# Mutating a minibinder against a restriction-modification subunit

The target comes from a putative type I restriction-modification system M subunit of Pseudomonadota: MTENQFLKSLEAKLWTAANKLLPSLDAAVYKHVVLGIIFLKYVSDSFETRREELRVAFANPEHDYYLGDDIEEDIIKEELENRDYYTEKNVFWVPRAARWHYLQDNIRLSLGTPLPLGGEFKGAGILIDDAMALIEAENPKLKKSLKRTSLSYRLIRLNWLIYWI

The starting binder has 64 residues: LEELFKVLSGVTLTKGMSAREFFRKAGERVIDFLKENGEITEEEAKELMKEVDELGDEMEKAQQ

Predicted complex (target, then binder):
């Protein structure tokens, strides 16, 4: 039995049990969804807080990060993309397609609607799973931390279950 | 799911709030919503809150 065949067989058995048995199997599905969206809200809020702190610091003549008087907005935007400012405060980088505002704006779209940052809307579950994958890909420290818990395996594997919904 | 997004949009990370504090606050809000709607039992709520607290601890560790 190949690894993929084993996983498909296990999944079928779990699905059959859910159809015959109790909400406790449904609670496992709820657990993945709840943990995932709380995670997304936290990392997005943390990122945006640091980004605003930096914007204020870049404009403050008293701050070490001051960029100068009458600096162009484009230069400010470039400096805000420097990962070192976030890493030094242990703030995870959140790509644009994983930010809470982006998710909120797009969670209700019709299937097949073009997404603003590329691709098509394939459902709320895929939108969320893609956001988590983007964050994990950009933050190696987070990948190590989550790998040591059973939760990291579940966050990564939500893709399969959410595609089904 | 849209309802969960609405609930969580009301829970904001404020200055000075730790990851543990945020996850507990957000978890309590979401879990209370799910219990009120009959989506989970009290026992399921306790298990979920434990998992939320554990994730909050892991996020705090990941940021150190």
């Amino acid at each position: 039995m190949t690894e993929n065949q084993f996983l498909k067989s296990l999944e079928a058995k779990l699905w059959t049990a859910a159809n015959k048995l109790l909400p406790s199997l449904d609670a496992a599905v709820y657990k993945h969804v709840v943990l995932g969206i709380i995670f997304l809200k936290y990392v997005s809020d943390s990122f945006e807080t640091r980004r605003e702190e930096l914007r204020v610091a870049f404009a403050n003549p008293e701050h070490d990060y001051y960029l100068g008087d009458d600096i162009e907005e484009d230069i400010i935007k470039e400096e805000l993309e420097n990962r070192d400012y976030y890493t030094e405060k242990n703030v995870f980088w959140v790509p644009r397609a994983a930010r809470w505002h982006y998710l909120q704006d797009n969670i209700r779209l019709s299937l097949g609607t073009p997404l603003p940052l590329g691709g098509e809307f394939k459902g709320a579950g895929i939108l969320i799973d893609d956001a988590m994958a983007l964050i994990e890909a950009e933050n190696p420290k987070l990948k190590k931390s989550l790998k040591r818990t059973s939760l990291s395996y579940r966050l990564i594997r939500l893709n399969w279950l959410i595609y089904w919904i | 799911l849209e309802e969960l997004f609405k609930v969580l949009s009301g829970v904001t990370l404020t200055k000075g709030m730790s990851a543990r504090e945020f996850f507990r606050k957000a978890g309590e809000r979401v879990i209370d919503f799910l219990k009120e709607n009959g989506e989970i039992t009290e026992e399921e709520a306790k298990e979920l809150m434990k998992e939320v607290d554990e994730l909050g601890d892991e996020m705090e560790k990941a940021q150190q």

The binder's three helices meet a largely helical site. It includes hydrophobic target residues such as Val34, Leu35, Ile38, Tyr42 and Trp100, and charged ones such as Lys31, Lys41 and Arg108. Nothing here was measured; all structures and outcomes are computed.

Each round mutates the template, the best design so far. Mutations always refer to the binder.

## 1. F22V and G27M

Phe22 rests against target Lys41 and Tyr42, and Gly27 grazes target Ile38. True or false: these mutations weaken predicted binding?

True, greatly. No reliable complex emerges. Valine may cover too little surface, or methionine may crowd the space beside glycine.

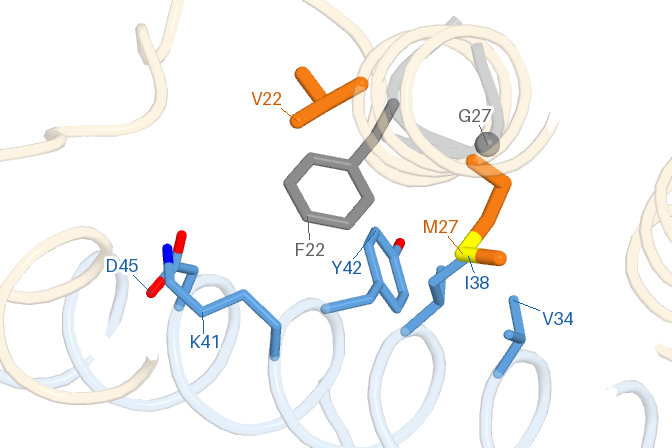
F22V and G27M on the template's pose near target Ile38, Lys41 and Tyr42, with old side chains gray, new ones orange and target residues blue. Here and below, any dashes link polar atoms that lie close in one sampled model; only those that persist from model to model count as bonds in the text.

## 2. L13M, A19L and A62Y

Leu13 touches target Tyr42, Asp45 and Ser46, Ala19 meets the same tyrosine, and the Ala62 backbone hydrogen-bonds to target Lys41. Is the variant predicted to bind more or less avidly?

Far less avidly, and it cannot be placed with confidence. Crowding around target Tyr42 is one possible cause.

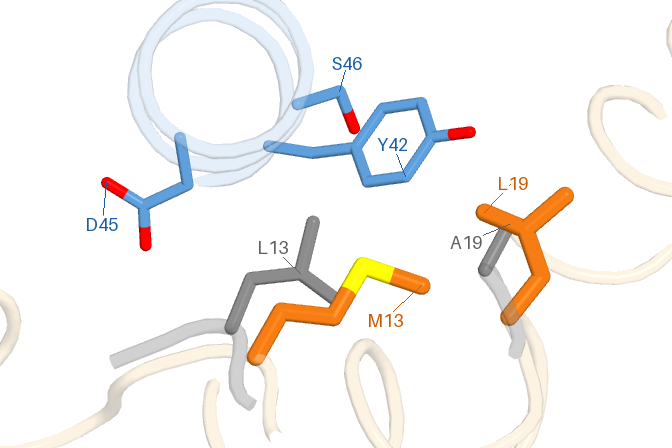
L13M and A19L beside target Tyr42, Asp45 and Ser46.

## 3. V11F and F23R

The Val11 backbone hydrogen-bonds to target Lys41, while Phe23 nestles against target Ile38, Phe39 and Tyr42. Are these mutations likely to strengthen binding?

No, predicted binding is much weaker, with no dependable pose. Burying arginine's charge in a hydrophobic patch is plausibly costly, though V11F may contribute.

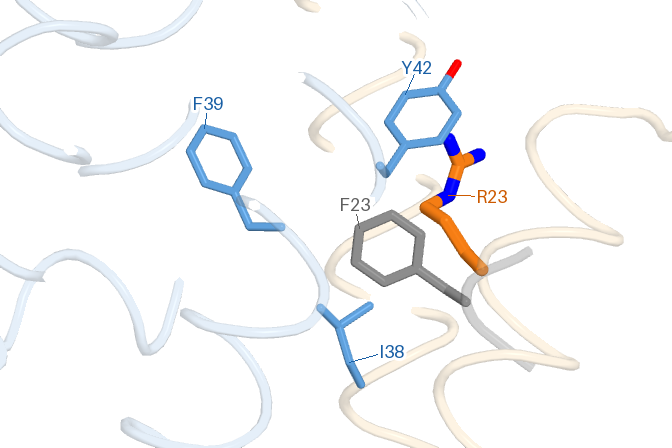
F23R beside target Ile38, Phe39 and Tyr42.

## 4. S9V and G27H

Ser9 hydrogen-bonds to target Trp100 and Gln104, and Gly27 lies near target Ile38. Is predicted binding preserved?

No, it is sharply reduced, and the binder's placement is uncertain. Valine lacks serine's hydroxyl, and a side chain at binder position 27 may again be in the way.

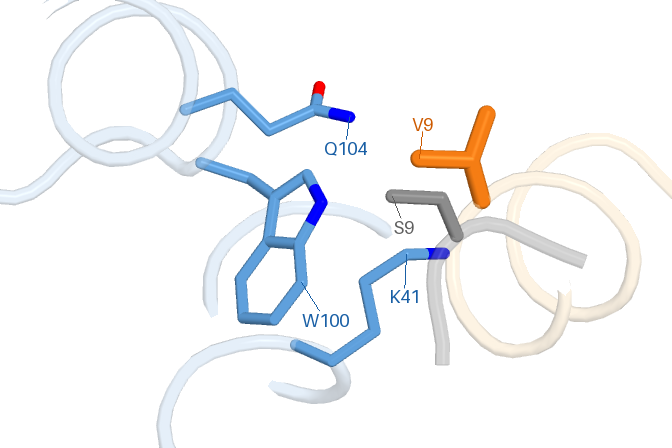
S9V on the template's pose near target Lys41, Trp100 and Gln104.

## 5. F33Y and E58V

Phe33 has no steady target contact, while Glu58, in the third helix, touches target Thr149. True or false: the variant is predicted to bind less well?

False; predicted binding improves, and both mutations enter the template. Val58 contacts target Ser145 and Thr149, and binder Glu51 gains a hydrogen bond to target Ser150. Tyr33 stays off the interface, so valine's compact, uncharged fit is the likelier explanation, though it is not tested alone.

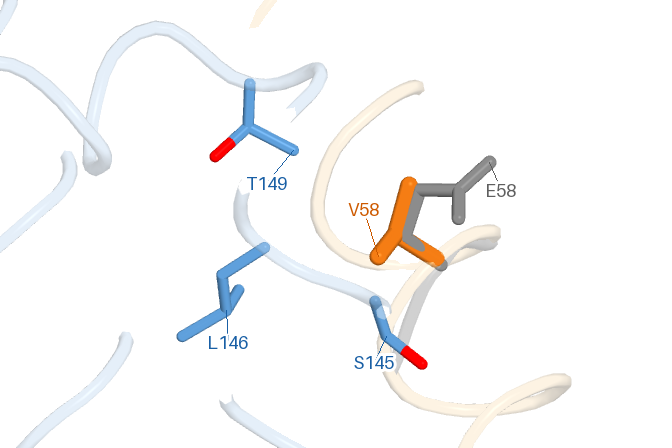
E58V beside target Ser145, Leu146 and Thr149.

## 6. S9M, V11T and L13K

Ser9 bonds to target Trp100 and Gln104. In the following loop, the Val11 and Leu13 backbones bond to target Lys41 and Asp45, respectively. Should we expect tighter or looser binding?

Looser, by prediction. Met9 touches target Trp100 without hydrogen bonding, Thr11 loses its backbone bond, and Lys13 no longer reaches target Ser46. These losses may outweigh a new salt bridge from binder Lys15 to target Glu53.

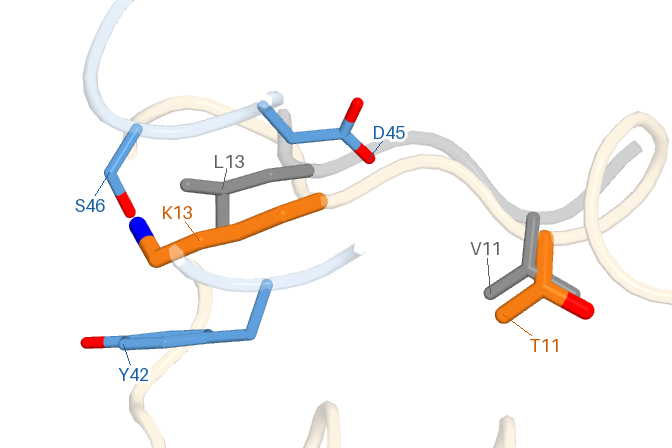
L13K and V11T near target Tyr42, Asp45 and Ser46.

## 7. S9N and E39L

Ser9 bonds to target Trp100 and Gln104, and loop residue Glu39 brushes target Tyr30. Is stronger binding likely?

No, it is predicted to weaken. Asn9 keeps only the bond to target Trp100, and Leu39 finds no steady partner. This round alone cannot separate their effects.

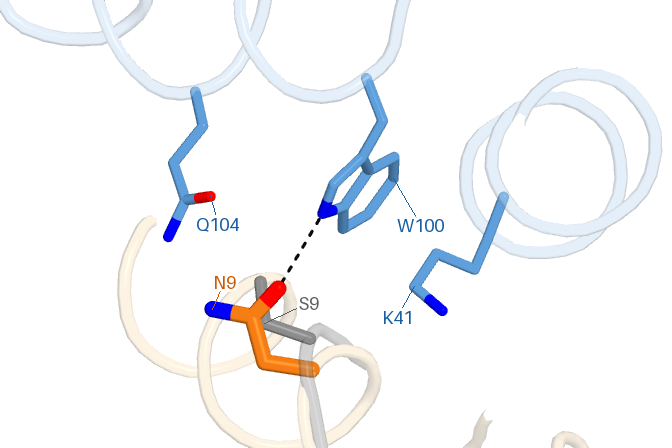
S9N near target Lys41, Trp100 and Gln104.

## 8. V11Y, F22M and G27I

Val11 and Phe22 both meet target Lys41, and Gly27 sits by target Ile38. Does modelled binding survive these mutations?

No, it falls steeply, leaving no credible pose. Every replacement of Gly27 has accompanied a large loss, suggesting little room there, although other mutations always came with it.

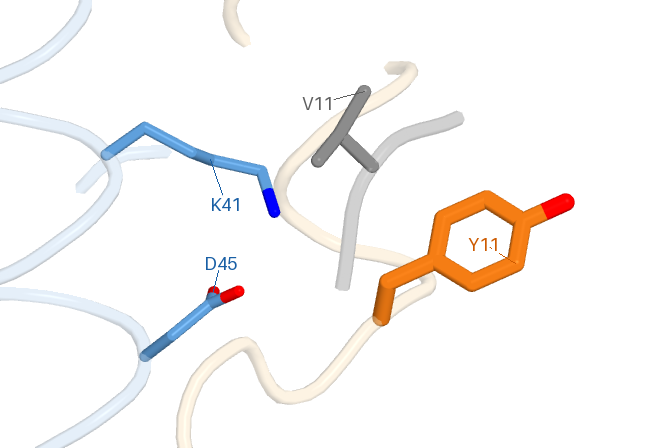
V11Y on the template's pose near target Lys41 and Asp45.

## 9. V30N and L55M

Val30 contacts target Val34, and Leu55 contacts target Leu35, Thr149 and Leu151. True or false: predicted binding declines?

True. Asn30 only skims target Val34, Ile37 and Ile38, while Met55 trades target Leu35 for Leu146. A polar amide probably suits that hydrophobic surface poorly.

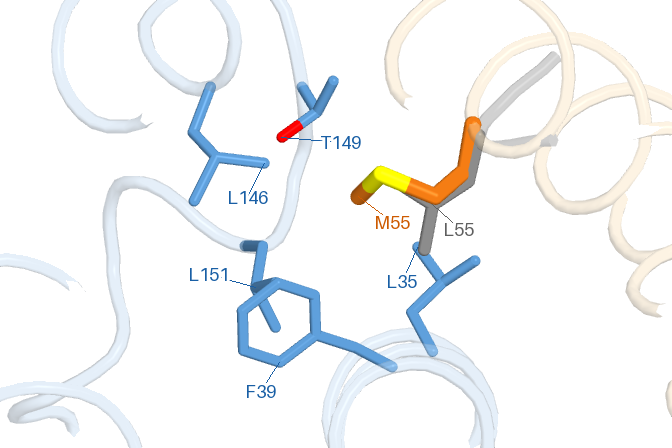
L55M among target Leu35, Leu146, Thr149 and Leu151.

## 10. L4S and L13F

Leu4 leans on target Ile37, and Leu13 on target Tyr42, Asp45 and Ser46. Would you predict more or less avid binding?

It is predicted to be about equally avid, so the template stays. Ser4 nearly loses contact, while Phe13 extends to target Thr49 but drops the backbone bond to target Asp45. Binder Lys15 gains a salt bridge to target Glu53, and the gains and losses may cancel.

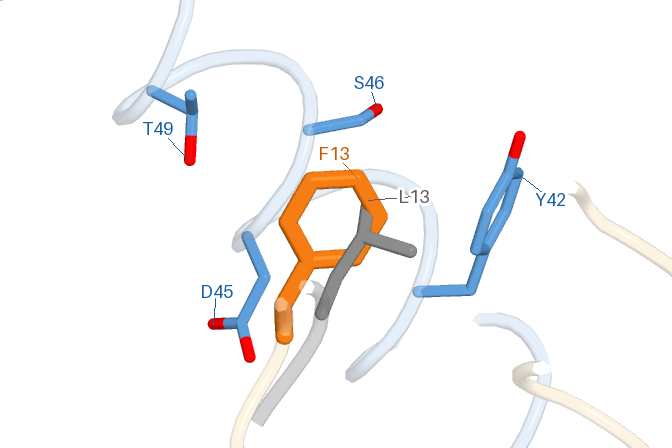
L13F beside target Tyr42, Asp45, Ser46 and Thr49.

## 11. E2I and E47H

Glu2 and Glu47 form salt bridges with target Arg108 and Lys31, respectively. Is replacing them likely to strengthen binding?

No, the prediction is weaker binding. Ile2 still touches target Arg108, and His47 has no lasting contact. Removing both charge pairs plausibly accounts for the decline.

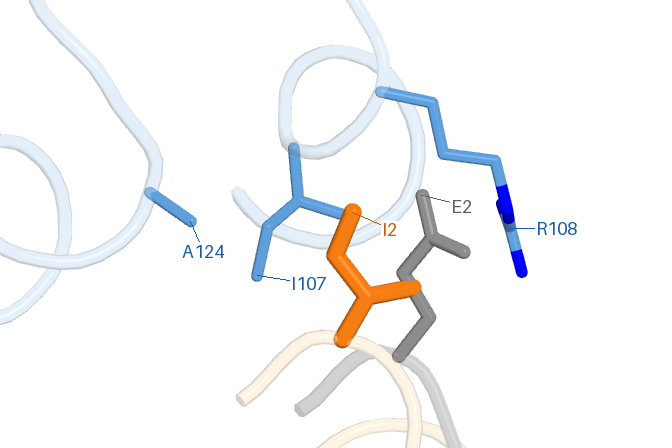
E2I near target Ile107, Arg108 and Ala124.

## 12. E2W and V52L

Glu2 pairs with target Arg108, and Val52 sits against target Leu35 and Ile38. Is computed binding preserved?

No, it is reduced. Trp2 spreads over target Gln104, Ile107 and Arg108 without a salt bridge. Leu52 keeps valine's partners, but binder Phe23 loses target Phe39 and binder Leu55 loses target Leu35, so extra bulk may be displacing neighbours.

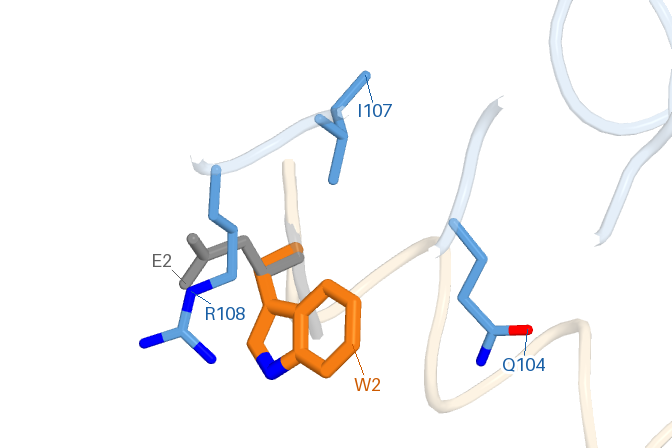
E2W beside target Gln104, Ile107 and Arg108.

## 13. F5I, L55M and M59V

Phe5 contacts target Ile37, Trp100, Leu103, Gln104 and Ile107. Leu55 meets target Leu35, Thr149 and Leu151, and Met59 meets target Phe39, Tyr42, Phe92 and Leu142. True or false: predicted binding suffers?

False; it is about the same, and the template stays. Ile5 retains target Trp100 and Leu103, Met55 touches target Leu35 and Leu146, and Val59 retains target Phe39 and Tyr42. Binder Ala62 picks up target Phe92 and Leu142, perhaps compensating.

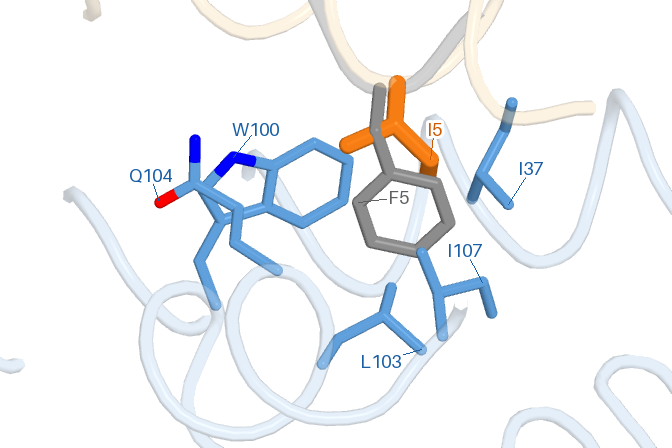
F5I near target Ile37, Trp100, Leu103 and Ile107.

## 14. F5Y and A19S

Phe5 occupies the patch around target Trp100, and Ala19 abuts target Tyr42. Does adding a hydroxyl to each raise or lower predicted affinity?

It lowers it. Tyr5 loses target Ile37, while Ser19 gains a hydrogen bond to target Tyr42. That bond may not repay the cost of taking polar groups out of water.

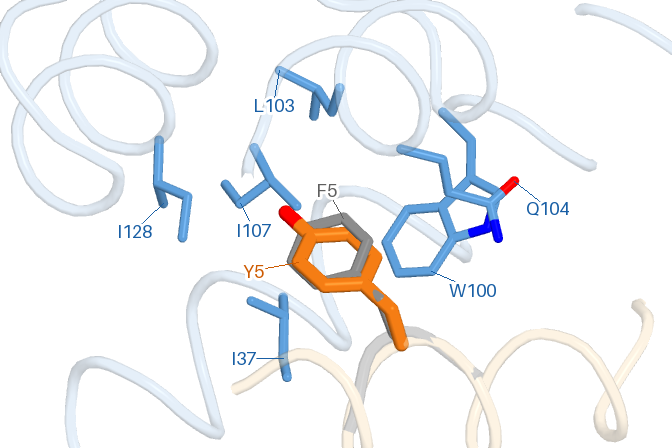
F5Y near target Ile37, Trp100, Leu103 and Ile107.

## 15. F5I and S9N

Phe5 and Ser9, in the first helix, both engage target Trp100 and Gln104. Is this pair of mutations likely to strengthen binding?

No, it is predicted to be neutral and is not kept. Ile5 touches target Trp100, Gln104 and Ile107, and Asn9 reproduces serine's hydrogen bonds. Each apparently preserves the chemistry its position needs.

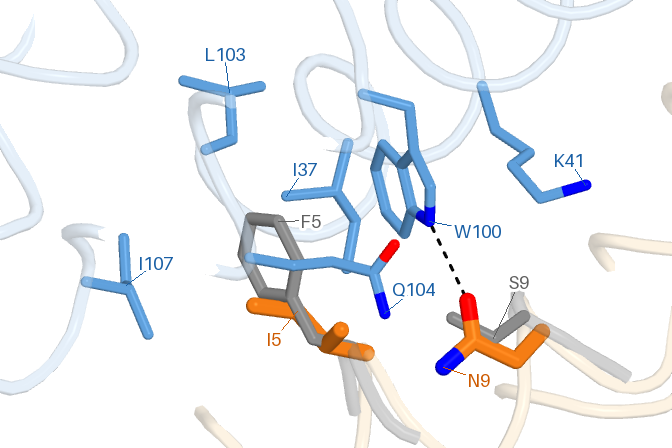
F5I and S9N near target Trp100, Gln104 and Ile107.

## 16. F22M and L34G

Phe22 lies against target Lys41 and Tyr42, while binder Leu34 just reaches target Val34. Does predicted binding hold up?

No, it is greatly reduced. Met22 loses target Lys41, though the Gly34 backbone bonds to target Tyr30. Every variant lacking Phe22 fares badly, suggesting that the ring matters, but glycine may also destabilize the second helix.

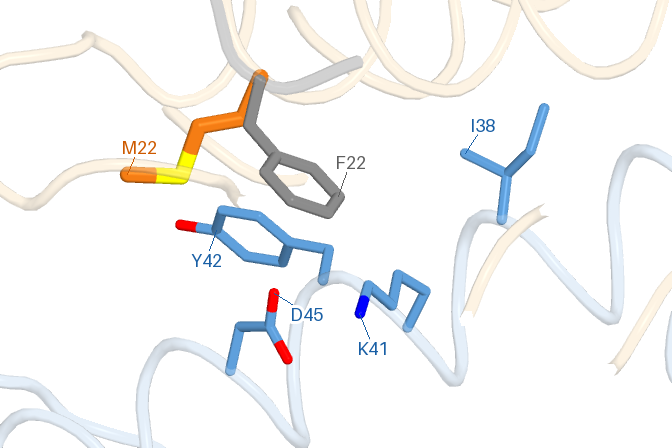
F22M near target Ile38, Lys41, Tyr42 and Asp45.

## 17. S9N, D32N and L55M

Ser9 bonds to target Trp100 and Gln104, Asp32 has no steady partner, and Leu55 touches target Leu35, Thr149 and Leu151. True or false: modelled binding falls below the template's?

False; it is roughly equal, and the template stays. Asn9 bonds to target Trp100, Asn32 remains off the interface, and Met55 meets target Leu146 and Thr149. This tolerance points to E39L and V30N as the likelier liabilities in rounds 7 and 9.

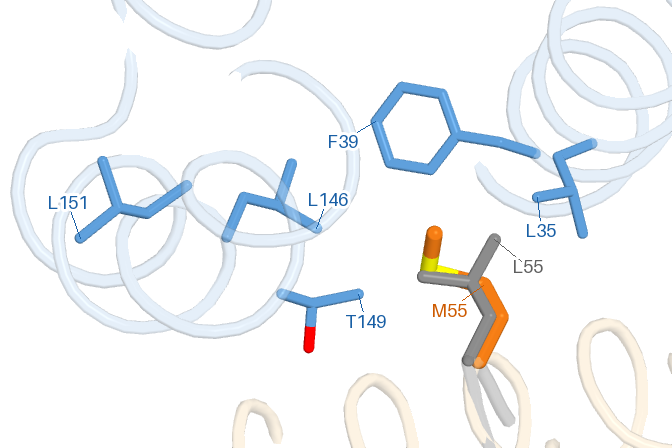
L55M near target Leu35, Leu146, Thr149 and Leu151.

## 18. F5I and M59V

Phe5 covers the patch around target Trp100, and Met59 reaches target Phe39, Tyr42, Phe92 and Leu142. With smaller side chains, is binding more or less avid?

About equally avid in the prediction, so neither mutation is kept. Ile5 holds target Trp100 and Ile107, Val59 holds target Phe39 and Tyr42, and binder Ala62 gains target Leu142. Smaller hydrophobic residues seem sufficient here.

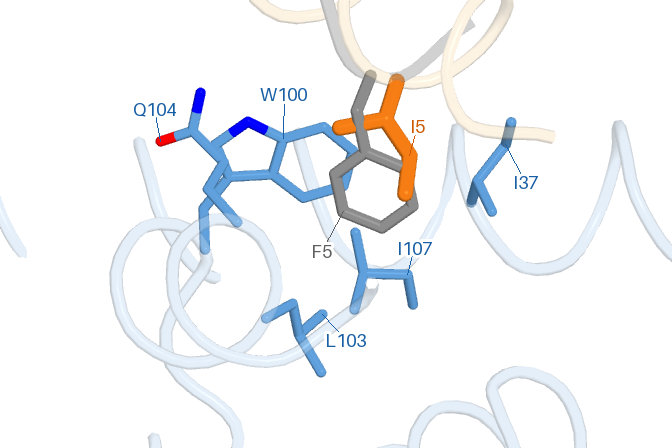
F5I near target Trp100, Leu103 and Ile107.

## 19. L1K, E2L and E39P

Leu1 contacts target Ile107, Ala124 and Ile128, Glu2 pairs with target Arg108, and Glu39 grazes target Tyr30. Are these mutations likely to strengthen binding?

Yes, predicted binding improves, and all three are kept. Lys1 only brushes target Arg108 and Tyr163, and Leu2 skims that arginine, which now forms a salt bridge with binder Glu3. Pro39 settles against target Tyr30 and may stiffen its loop, but no single mutation can be credited.

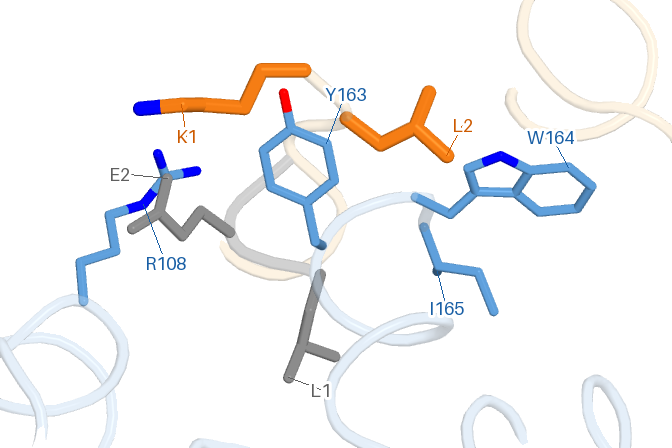
L1K and E2L near target Arg108 and Tyr163, with the earlier binder laid onto the variant's pose.

## What this target wants

The best design comes from round 19 and carries L1K, E2L, F33Y, E39P and E58V. It is predicted to bind far better than the start, with a confidently modelled interface.

Its sequence is: KLELFKVLSGVTLTKGMSAREFFRKAGERVIDYLKENGPITEEEAKELMKEVDELGDVMEKAQQ

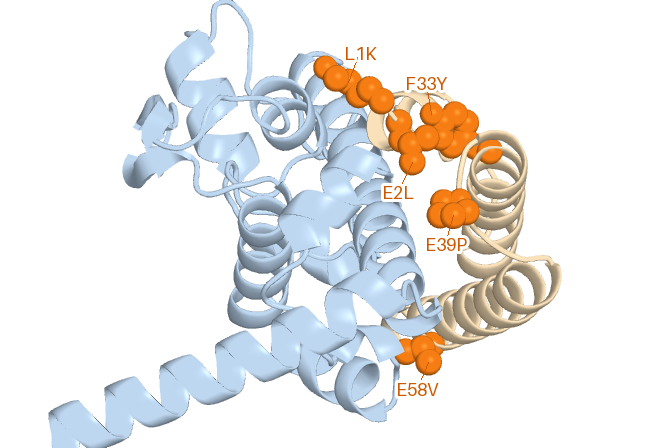
The final complex, with the target pale blue, the binder pale orange and side chains that differ from the start as orange spheres.

The predictions favor a hydrophobic binder face along the target helix from Val34 to Tyr42, with aromatic Phe22 and Phe23 supported by Leu8, Val30, Leu48, Val52 and Leu55. They also favor keeping binder Ala19 and Gly27 small. Binder positions 5 and 59 accept smaller hydrophobic residues, while position 9 suits serine or asparagine, which can hydrogen-bond to target Trp100.

At the edges, the favored binder has Pro39 against target Tyr30, Val58 against target Ser145 and Thr149, and acidic partners for target Lys31 and Arg108. The predictions argue against bulk at binder positions 19, 27 and 52, polar or charged replacements at 23 and 30, and loss of the ring at 22. Since mutations always came in groups, each of these preferences remains an inference.